# Fitting a nanobody to a MOSC domain-containing protein

How can a binder cover a surface that mixes greasy side chains with acidic ones? Burying nonpolar groups is generally favorable, but taking water away from a charge is costly unless a partner replaces it. This site, on a MOSC domain-containing protein from Intrasporangiaceae, presents both kinds of chemistry.

Target sequence: MNATVSSLYIYPDSDSPGQELDSVDVTPSGPEGNRSKKHAVHLVSVDDYVATHPKANIVLDMDASVLARLVGEVVRLGDCTLRVTQSPSQCAGVYAEVVTPGSIAVDDELQVATA

Starting nanobody: DVQLVESGGGLVQPGGSLRLSCAASGFTFSKYNMSWFRQAPGKEREFIGAILGRLGRTYYAVSEKGRFTISRDNSKNTLYLQMNSLRPEDTAVYYCAAKKSIRFLLDPRAYDYWGQGTLVTVSS

Backbone model:
Amino acid sequence: MNATVSSLYIYPDSDSPGQELDSVDVTPSGPEGNRSKKHAVHLVSVDDYVATHPKANIVLDMDASVLARLVGEVVRLGDCTLRVTQSPSQCAGVYAEVVTPGSIAVDDELQVATA
Amino acid sequence: DVQLVESGGGLVQPGGSLRLSCAASGFTFSKYNMSWFRQAPGKEREFIGAILGRLGRTYYAVSEKGRFTISRDNSKNTLYLQMNSLRPEDTAVYYCAAKKSIRFLLDPRAYDYWGQGTLVTVSS
Repeated sequence: MNATVSSLYIYPDSDSPGQELDSVDVTPSGPEGNRSKKHAVHLVSVDDYVATHPKANIVLDMDASVLARLVGEVVRLGDCTLRVTQSPSQCAGVYAEVVTPGSIAVDDELQVATA
Repeated sequence: DVQLVESGGGLVQPGGSLRLSCAASGFTFSKYNMSWFRQAPGKEREFIGAILGRLGRTYYAVSEKGRFTISRDNSKNTLYLQMNSLRPEDTAVYYCAAKKSIRFLLDPRAYDYWGQGTLVTVSS
């Protein structure tokens, strides 16, 4: 899969416009500096990000339908491994939990892990 | 030194077509997102559409959907706007703009570089 990280964001609080980063350390609870949330990581396609600007952490250069099909999969971005868990009911993208903490940077390639 | 230079503006009859060009220099064109804006007399600068540098994906303002086509030629460092079915309401100064981030594509205040504009007049 040739999808890459287009941009990275953290949202320190719910009223913050957020911070765009070149790289971020992802802890077991989510991107460092992000507010506490039930879902540790929020990923979104570039198309959906431009359309609605959801408060997502990771913007990926892939089709939204392809991203949605990753629900149930484990993916690697840089040093970080994420389990894609579900689509949100009220916003675009997918949620994930952290399997292996690590750093993610812009231009990192998304890899689907096989068992 | 960064330069964006628009060309191709002019007088055209309603229902006609124009193709605008924006020649870019002084930055790595293929890494920048490029957009077209326009400004009619007495109005704020209005987003027309954008074309992303890495993916070549395009985004258009809802109001112009279907009439305008944005393209780019990275080998010539040139952005294009094809305008069809022109109406008097399309009369404006047309600007190209560049930004590196995909964030806030619709906000003219978020753009790094601007051209000086080219006038399009749609009139009988």

All structures and binding changes here are computed by a model, not measured. Numbering runs sequentially along each chain rather than by an antibody scheme. Each mutant is made from the running best, initially the starting nanobody, and compared with it.

## 1. R103K

Problem: Is predicted binding worse or better with R103K, in the binder's CDR3 loop?

Solution: Neither; it is about the same. The positive charge is conserved, but neither design can be placed reliably on the target, so contacts offer no explanation. The starting nanobody stays.

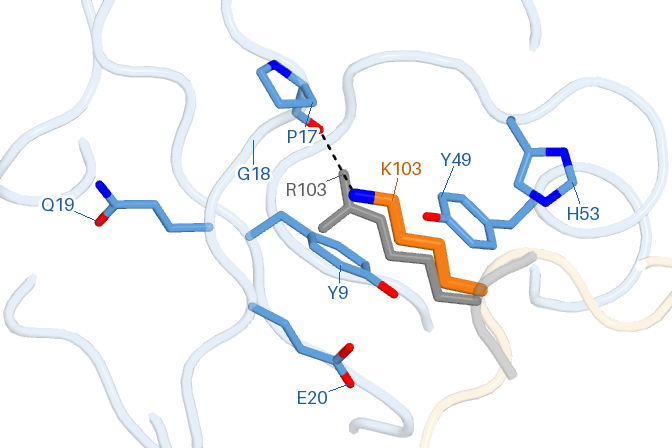
R103K near target Y9, P17 and Y49, with the old side chain gray, the new one orange and target residues blue. Each close-up shows one of several predicted models, with close polar atoms joined by dashes; the discussion ignores those that don't recur across predictions.

## 2. L106F

Problem: Does L106F, in CDR3, leave predicted affinity unchanged?

Solution: No, it increases greatly. The binder now has a well-defined pose, with its F106 against V50 on a target helix. The larger aromatic side chain plausibly supplies a hydrophobic anchor. L106F is carried forward.

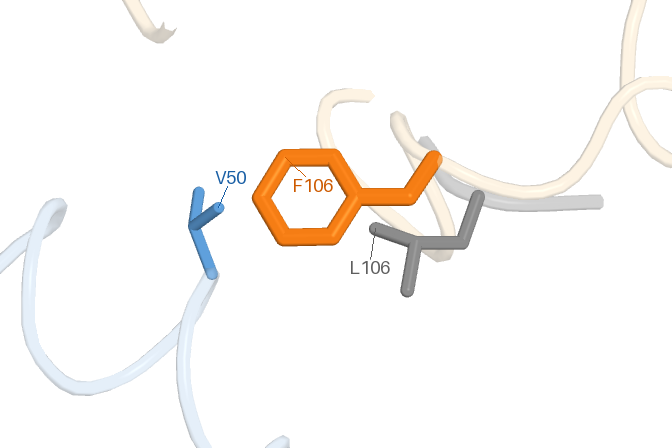
L106F beside target V50.

## 3. F106N

Problem: What happens to modelled affinity when F106N is introduced?

Solution: It falls. Phenylalanine rests on target V50, whereas asparagine finds no lasting partner, probably being too short and polar for that surface. The binder keeps F106.

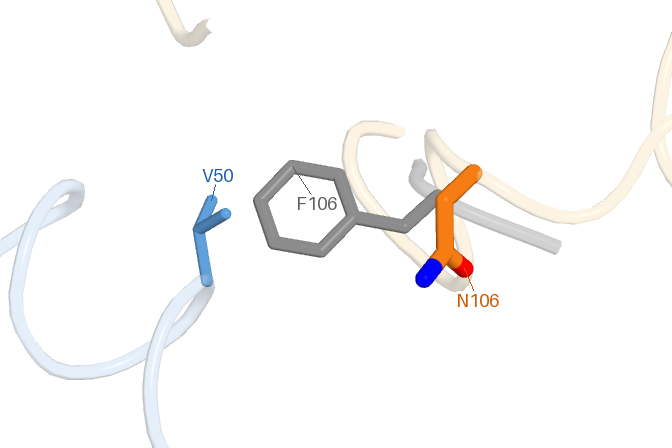
F106N beside target V50.

## 4. R103K

Problem: What is the expected outcome of R103K now that the binder carries F106?

Solution: Probably unchanged binding. Lysine retains arginine's hydrogen bond to the target's P17 backbone and its packing against Y49. It gives up contact with target Y9 and a hydrogen bond to Y49, which therefore seem dispensable. The running best retains R103.

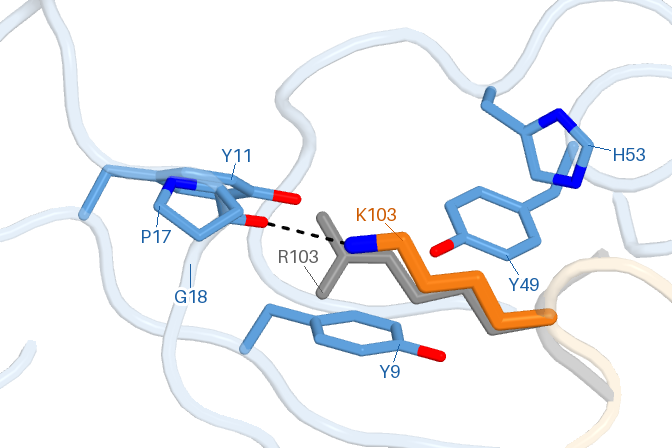
R103K with target Y9, P17 and Y49.

## 5. L55G

Problem: Is L55G, in CDR2, predicted to improve on the running best?

Solution: Yes, it is an improvement. Leucine lies against target V46 and D61, while glycine only grazes D61, but the binder's neighboring R54 gains contact with target V106. Glycine may let the loop settle, or spare an acid a greasy neighbor. L55G is carried forward.

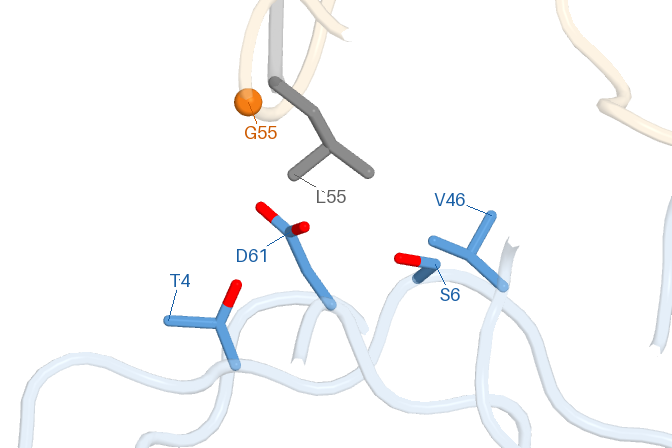
L55G with target V46 and D61.

## 6. R103I

Problem: Up, down, or flat: predicted binding after R103I?

Solution: Sharply down. Isoleucine still touches target Y9 and Y49, but its side chain cannot hydrogen-bond to P17 or Y49. Binder F104 also loses its packing against target H53, and a new contact between binder R57 and target D47 does not compensate. Nonpolar contact alone appears insufficient at position 103.

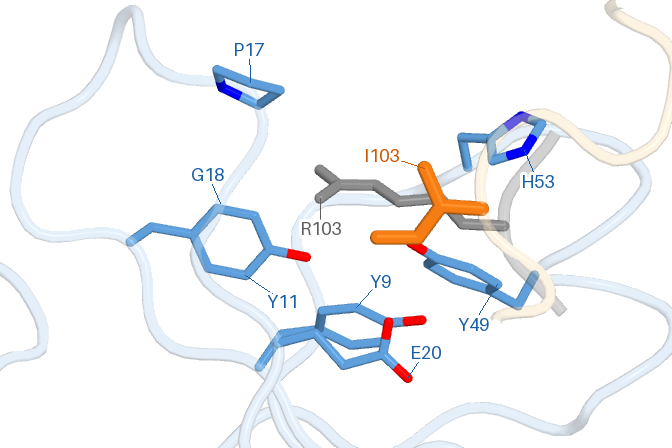
R103I with target Y9, P17, Y49 and H53.

## 7. F106L

Problem: Is computed binding worse or better with F106L?

Solution: Worse. The restored leucine fails to hold phenylalanine's contact with target V50. Since both leucine and asparagine fall short, the ring's reach and shape probably matter beyond simple hydrophobicity.

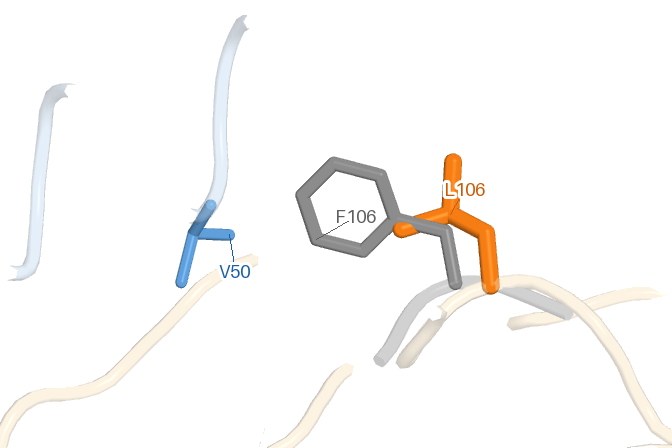
F106L beside target V50.

## 8. S101H and R103V

Problem: Do the CDR3 substitutions S101H and R103V leave predicted affinity intact?

Solution: No, it drops steeply. Histidine preserves serine's hydrogen bond to target E20 and adds packing there. Valine keeps only the packing against target Y49, and binder F104 no longer rests on target H53. The resemblance to R103I casts suspicion on valine, although the two substitutions are not separated.

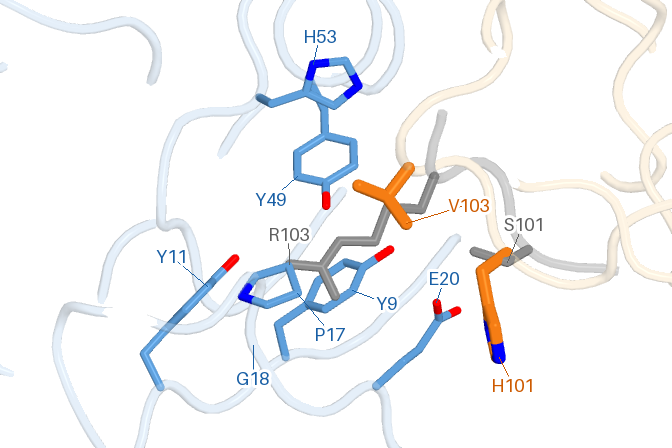
S101H and R103V with target P17, E20, Y49 and H53.

## 9. R54K and R103K

Problem: What happens to modelled affinity when R54K, in CDR2, accompanies R103K?

Solution: It holds steady. Binder K54 maintains the salt bridge to target D107, while its packing shifts from target V106 and D107 to T4. Binder K103 again reaches the target's P17 backbone and Y49. Long cationic side chains seem interchangeable here, and the running best stands.

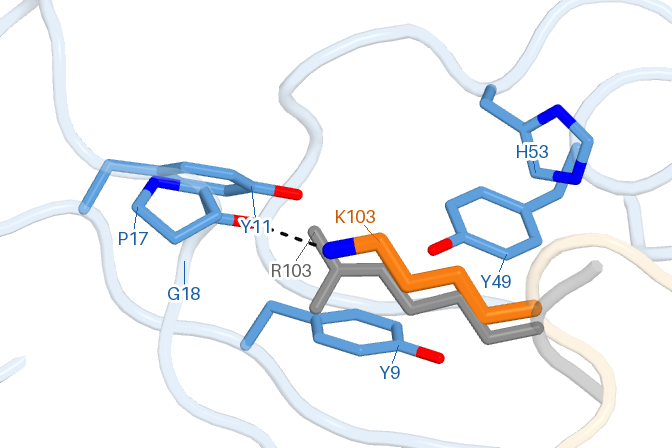
R103K with target Y9, P17 and Y49.

## 10. K31N and R103Y

Problem: What is the expected outcome of K31N, in CDR1, with R103Y?

Solution: Probably much weaker binding. Binder position 31 has no persistent target contact before or after. Tyrosine touches target P17 and hydrogen-bonds to its backbone, but abandons target Y9 and Y49. That bond may thus be insufficient alone, though an indirect effect of K31N cannot be excluded.

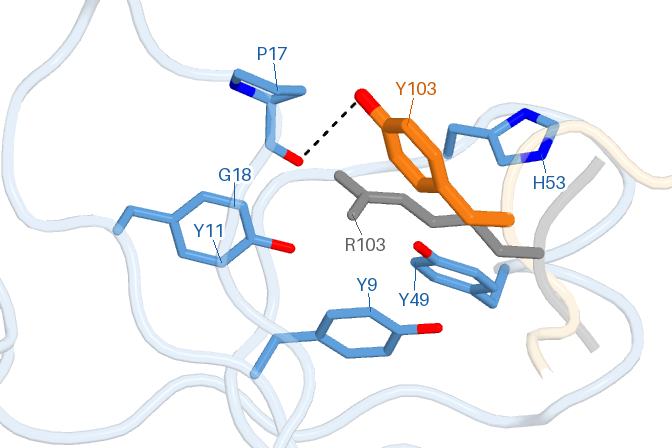
R103Y with target Y9, P17 and Y49.

## 11. R54H and R57H

Problem: Is the CDR2 pair R54H and R57H predicted to improve on the running best?

Solution: No, it is a large step backward. Binder R54 forms a salt bridge with target D107, and binder R57 with target D47, D61 and D63. The histidines offer hydrogen bonds, including to D107 and D61, but no salt bridges. Shorter and mostly neutral, histidine probably suits these acids poorly, though each substitution's share is unknown.

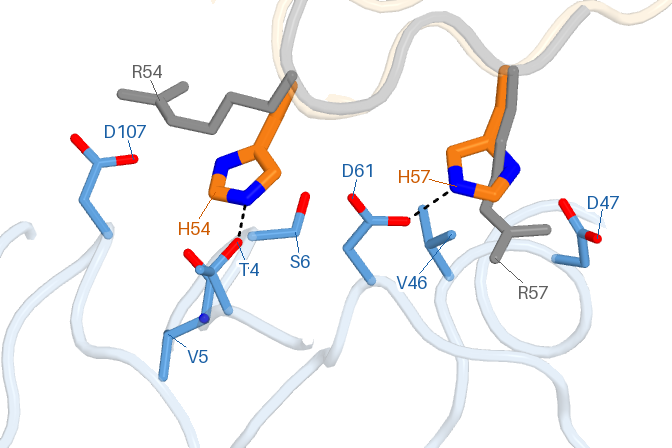
R54H and R57H with target D47, D61 and D107.

## 12. R103F

Problem: Up, down, or flat: computed binding after R103F?

Solution: Far down. The ring meets target H53 in place of Y9, P17 and Y49, and an added contact between binder I102 and target V50 does not offset this. Bulk apparently cannot replace arginine's charge and hydrogen bonding.

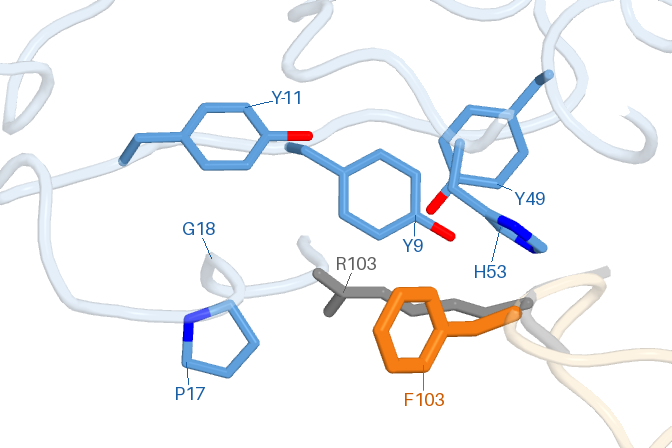
R103F with target Y9, P17, Y49 and H53.

## 13. R54K and R103F

Problem: Is predicted binding worse or better with R54K plus R103F?

Solution: Much worse. Binder K54 retains the salt bridge to target D107. Phenylalanine now lies against target Y9 and P17, but makes no hydrogen bond and misses Y49. R103F is similarly damaging alone, making it the likely cause.

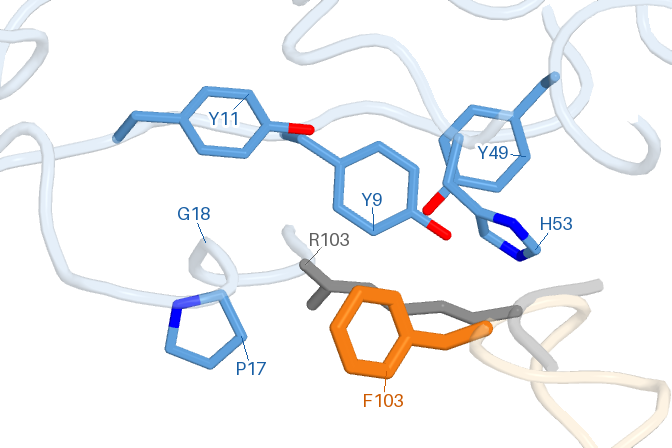
R103F with target Y9, P17 and Y49.

## 14. R103K and F104Y

Problem: Do R103K and F104Y, adjacent in CDR3, leave modelled affinity unchanged?

Solution: No, it increases. Lysine holds the target's P17 backbone and Y49. Tyrosine, like phenylalanine, rests against target H53 and hydrogen-bonds to it through the binder's backbone. The earlier neutrality of R103K points toward F104Y, but that substitution is not tested alone, and the contacts do not explain the gain. Both are carried forward.

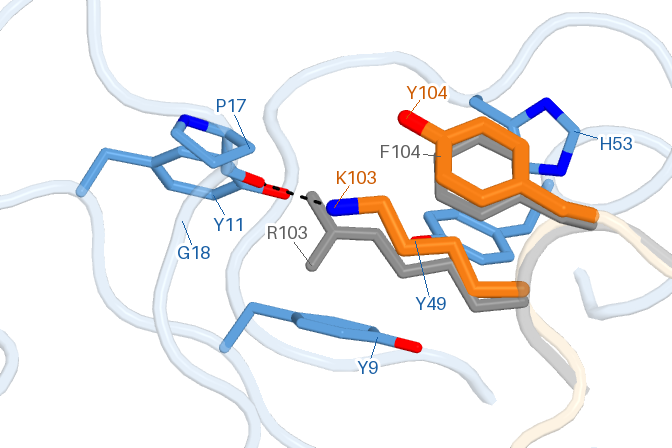
R103K and F104Y with target P17, Y49 and H53.

## 15. S101L

Problem: What happens to predicted affinity when S101L is introduced?

Solution: It falls sharply. Serine's hydrogen bond to target E20 gives way to simple packing, and binder I102 loses touch with target V59. Leucine probably crowds the carboxylate without offering it a polar partner.

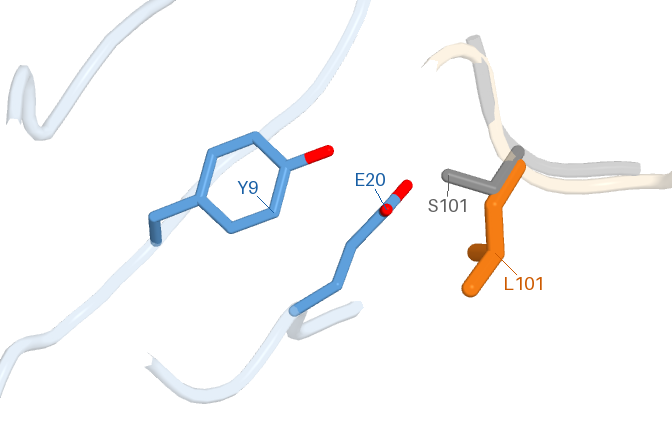
S101L with target Y9 and E20.

## 16. Y104F and F106L

Problem: What is the expected outcome of Y104F with F106L?

Solution: Probably diminished binding. Binder position 104 keeps its contacts with target H53, while position 106 lets go of target V50. F106L alone carries a similar penalty, so the cost of removing tyrosine's hydroxyl remains unclear.

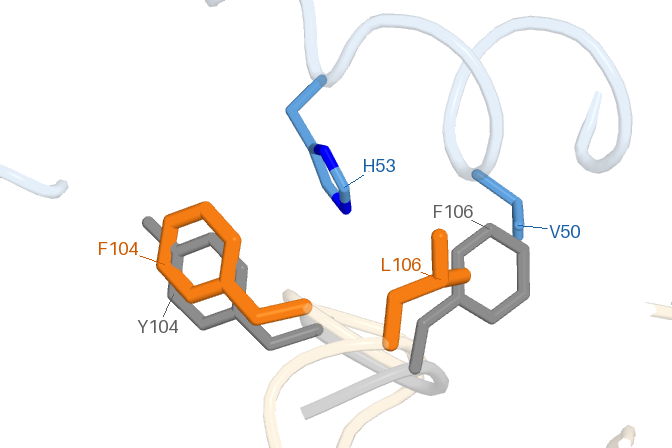
Y104F and F106L with target V50 and H53.

## 17. R54K and F106L

Problem: Is R54K with F106L predicted to improve on the running best?

Solution: No, it is a major setback. Lysine keeps the salt bridge to target D107 and hydrogen-bonds to T4, but loses arginine's packing against V106 and D107. Leucine again misses target V50. The penalty exceeds that of F106L earlier, so R54K may be less tolerable once CDR3 loses that contact.

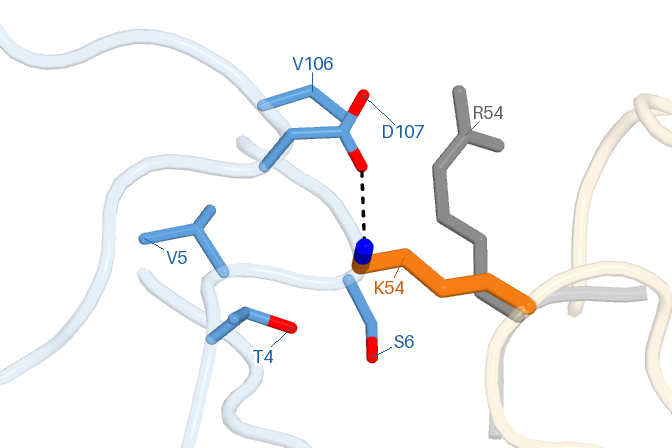
R54K with target T4, V106 and D107.

## 18. Y59H and Y104L

Problem: Up, down, or flat: modelled binding after Y59H, in CDR2, and Y104L?

Solution: Well down, a large loss. Binder H59 still hydrogen-bonds to target D47 and touches V50, but no longer packs against D47. Binder L104 keeps only the backbone hydrogen bond to target H53. Binder R54 and K103 also lose packing against target D107 and Y49 respectively, although binder R57 gains target M62. The smaller side chains may loosen the whole interface, with neither singled out.

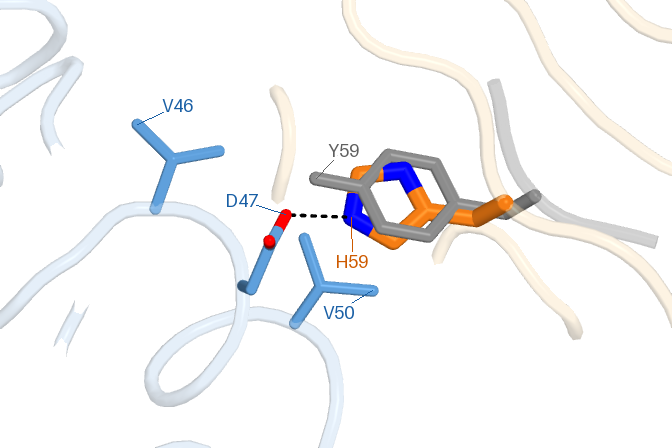
Y59H with target V46, D47 and V50.

## 19. I102E

Problem: Is predicted binding worse or better with I102E, in CDR3?

Solution: Far worse. Isoleucine nestles against target Y49 and V59, whereas the glutamate mutant has no reliable placement. Burying a negative charge among nonpolar groups, on an already acidic surface, is the likely difficulty.

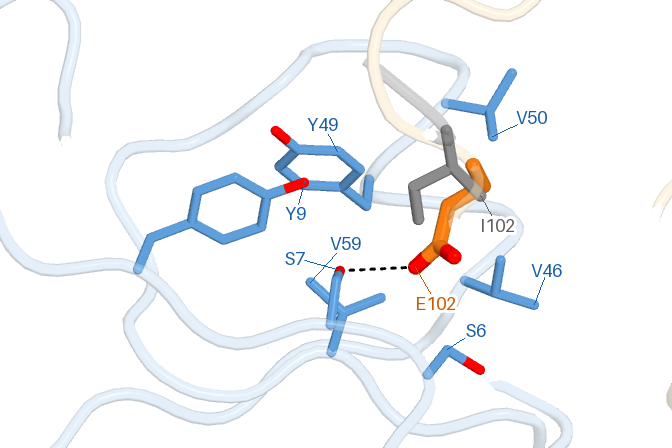
I102E with target Y49, V50 and V59.

## What this target wants from a binder

The best design overall is mutant 14, which carries L55G, R103K, F104Y and L106F. It is predicted to bind far better than the start, with a confidently modelled interface.

Final sequence: DVQLVESGGGLVQPGGSLRLSCAASGFTFSKYNMSWFRQAPGKEREFIGAILGRGGRTYYAVSEKGRFTISRDNSKNTLYLQMNSLRPEDTAVYYCAAKKSIKYLFDPRAYDYWGQGTLVTVSS

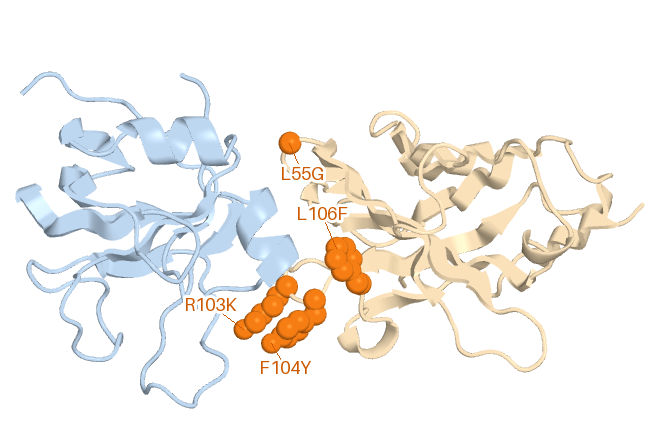
The final complex, with the target pale blue, the binder pale orange and side chains that differ from the start as orange spheres.

In the binder's CDR2, the predictions favor positive charge facing the target's aspartates: R54 for target D107, and R57 for target D47, D61 and D63. Lysine at 54 seems tolerable only in some settings. Glycine is preferred to leucine at 55, and binder Y59 spans target D47 and V50.

In CDR3, they favor a hydrogen-bonding serine at 101 for target E20, and a hydrophobic residue at 102 for target Y49 and V59. Position 103 calls for lysine or arginine, which reach both the target's P17 backbone and Y49. An aromatic ring at 104, probably best as tyrosine, meets target H53, while binder L105 and F106 cover target V50.

The predictions argue against leucine at 101, an acid at 102, branched or aromatic residues at 103, and leucine or asparagine at 106. They also disfavor histidines at 54 and 57 together, and the pairing of Y59H with Y104L.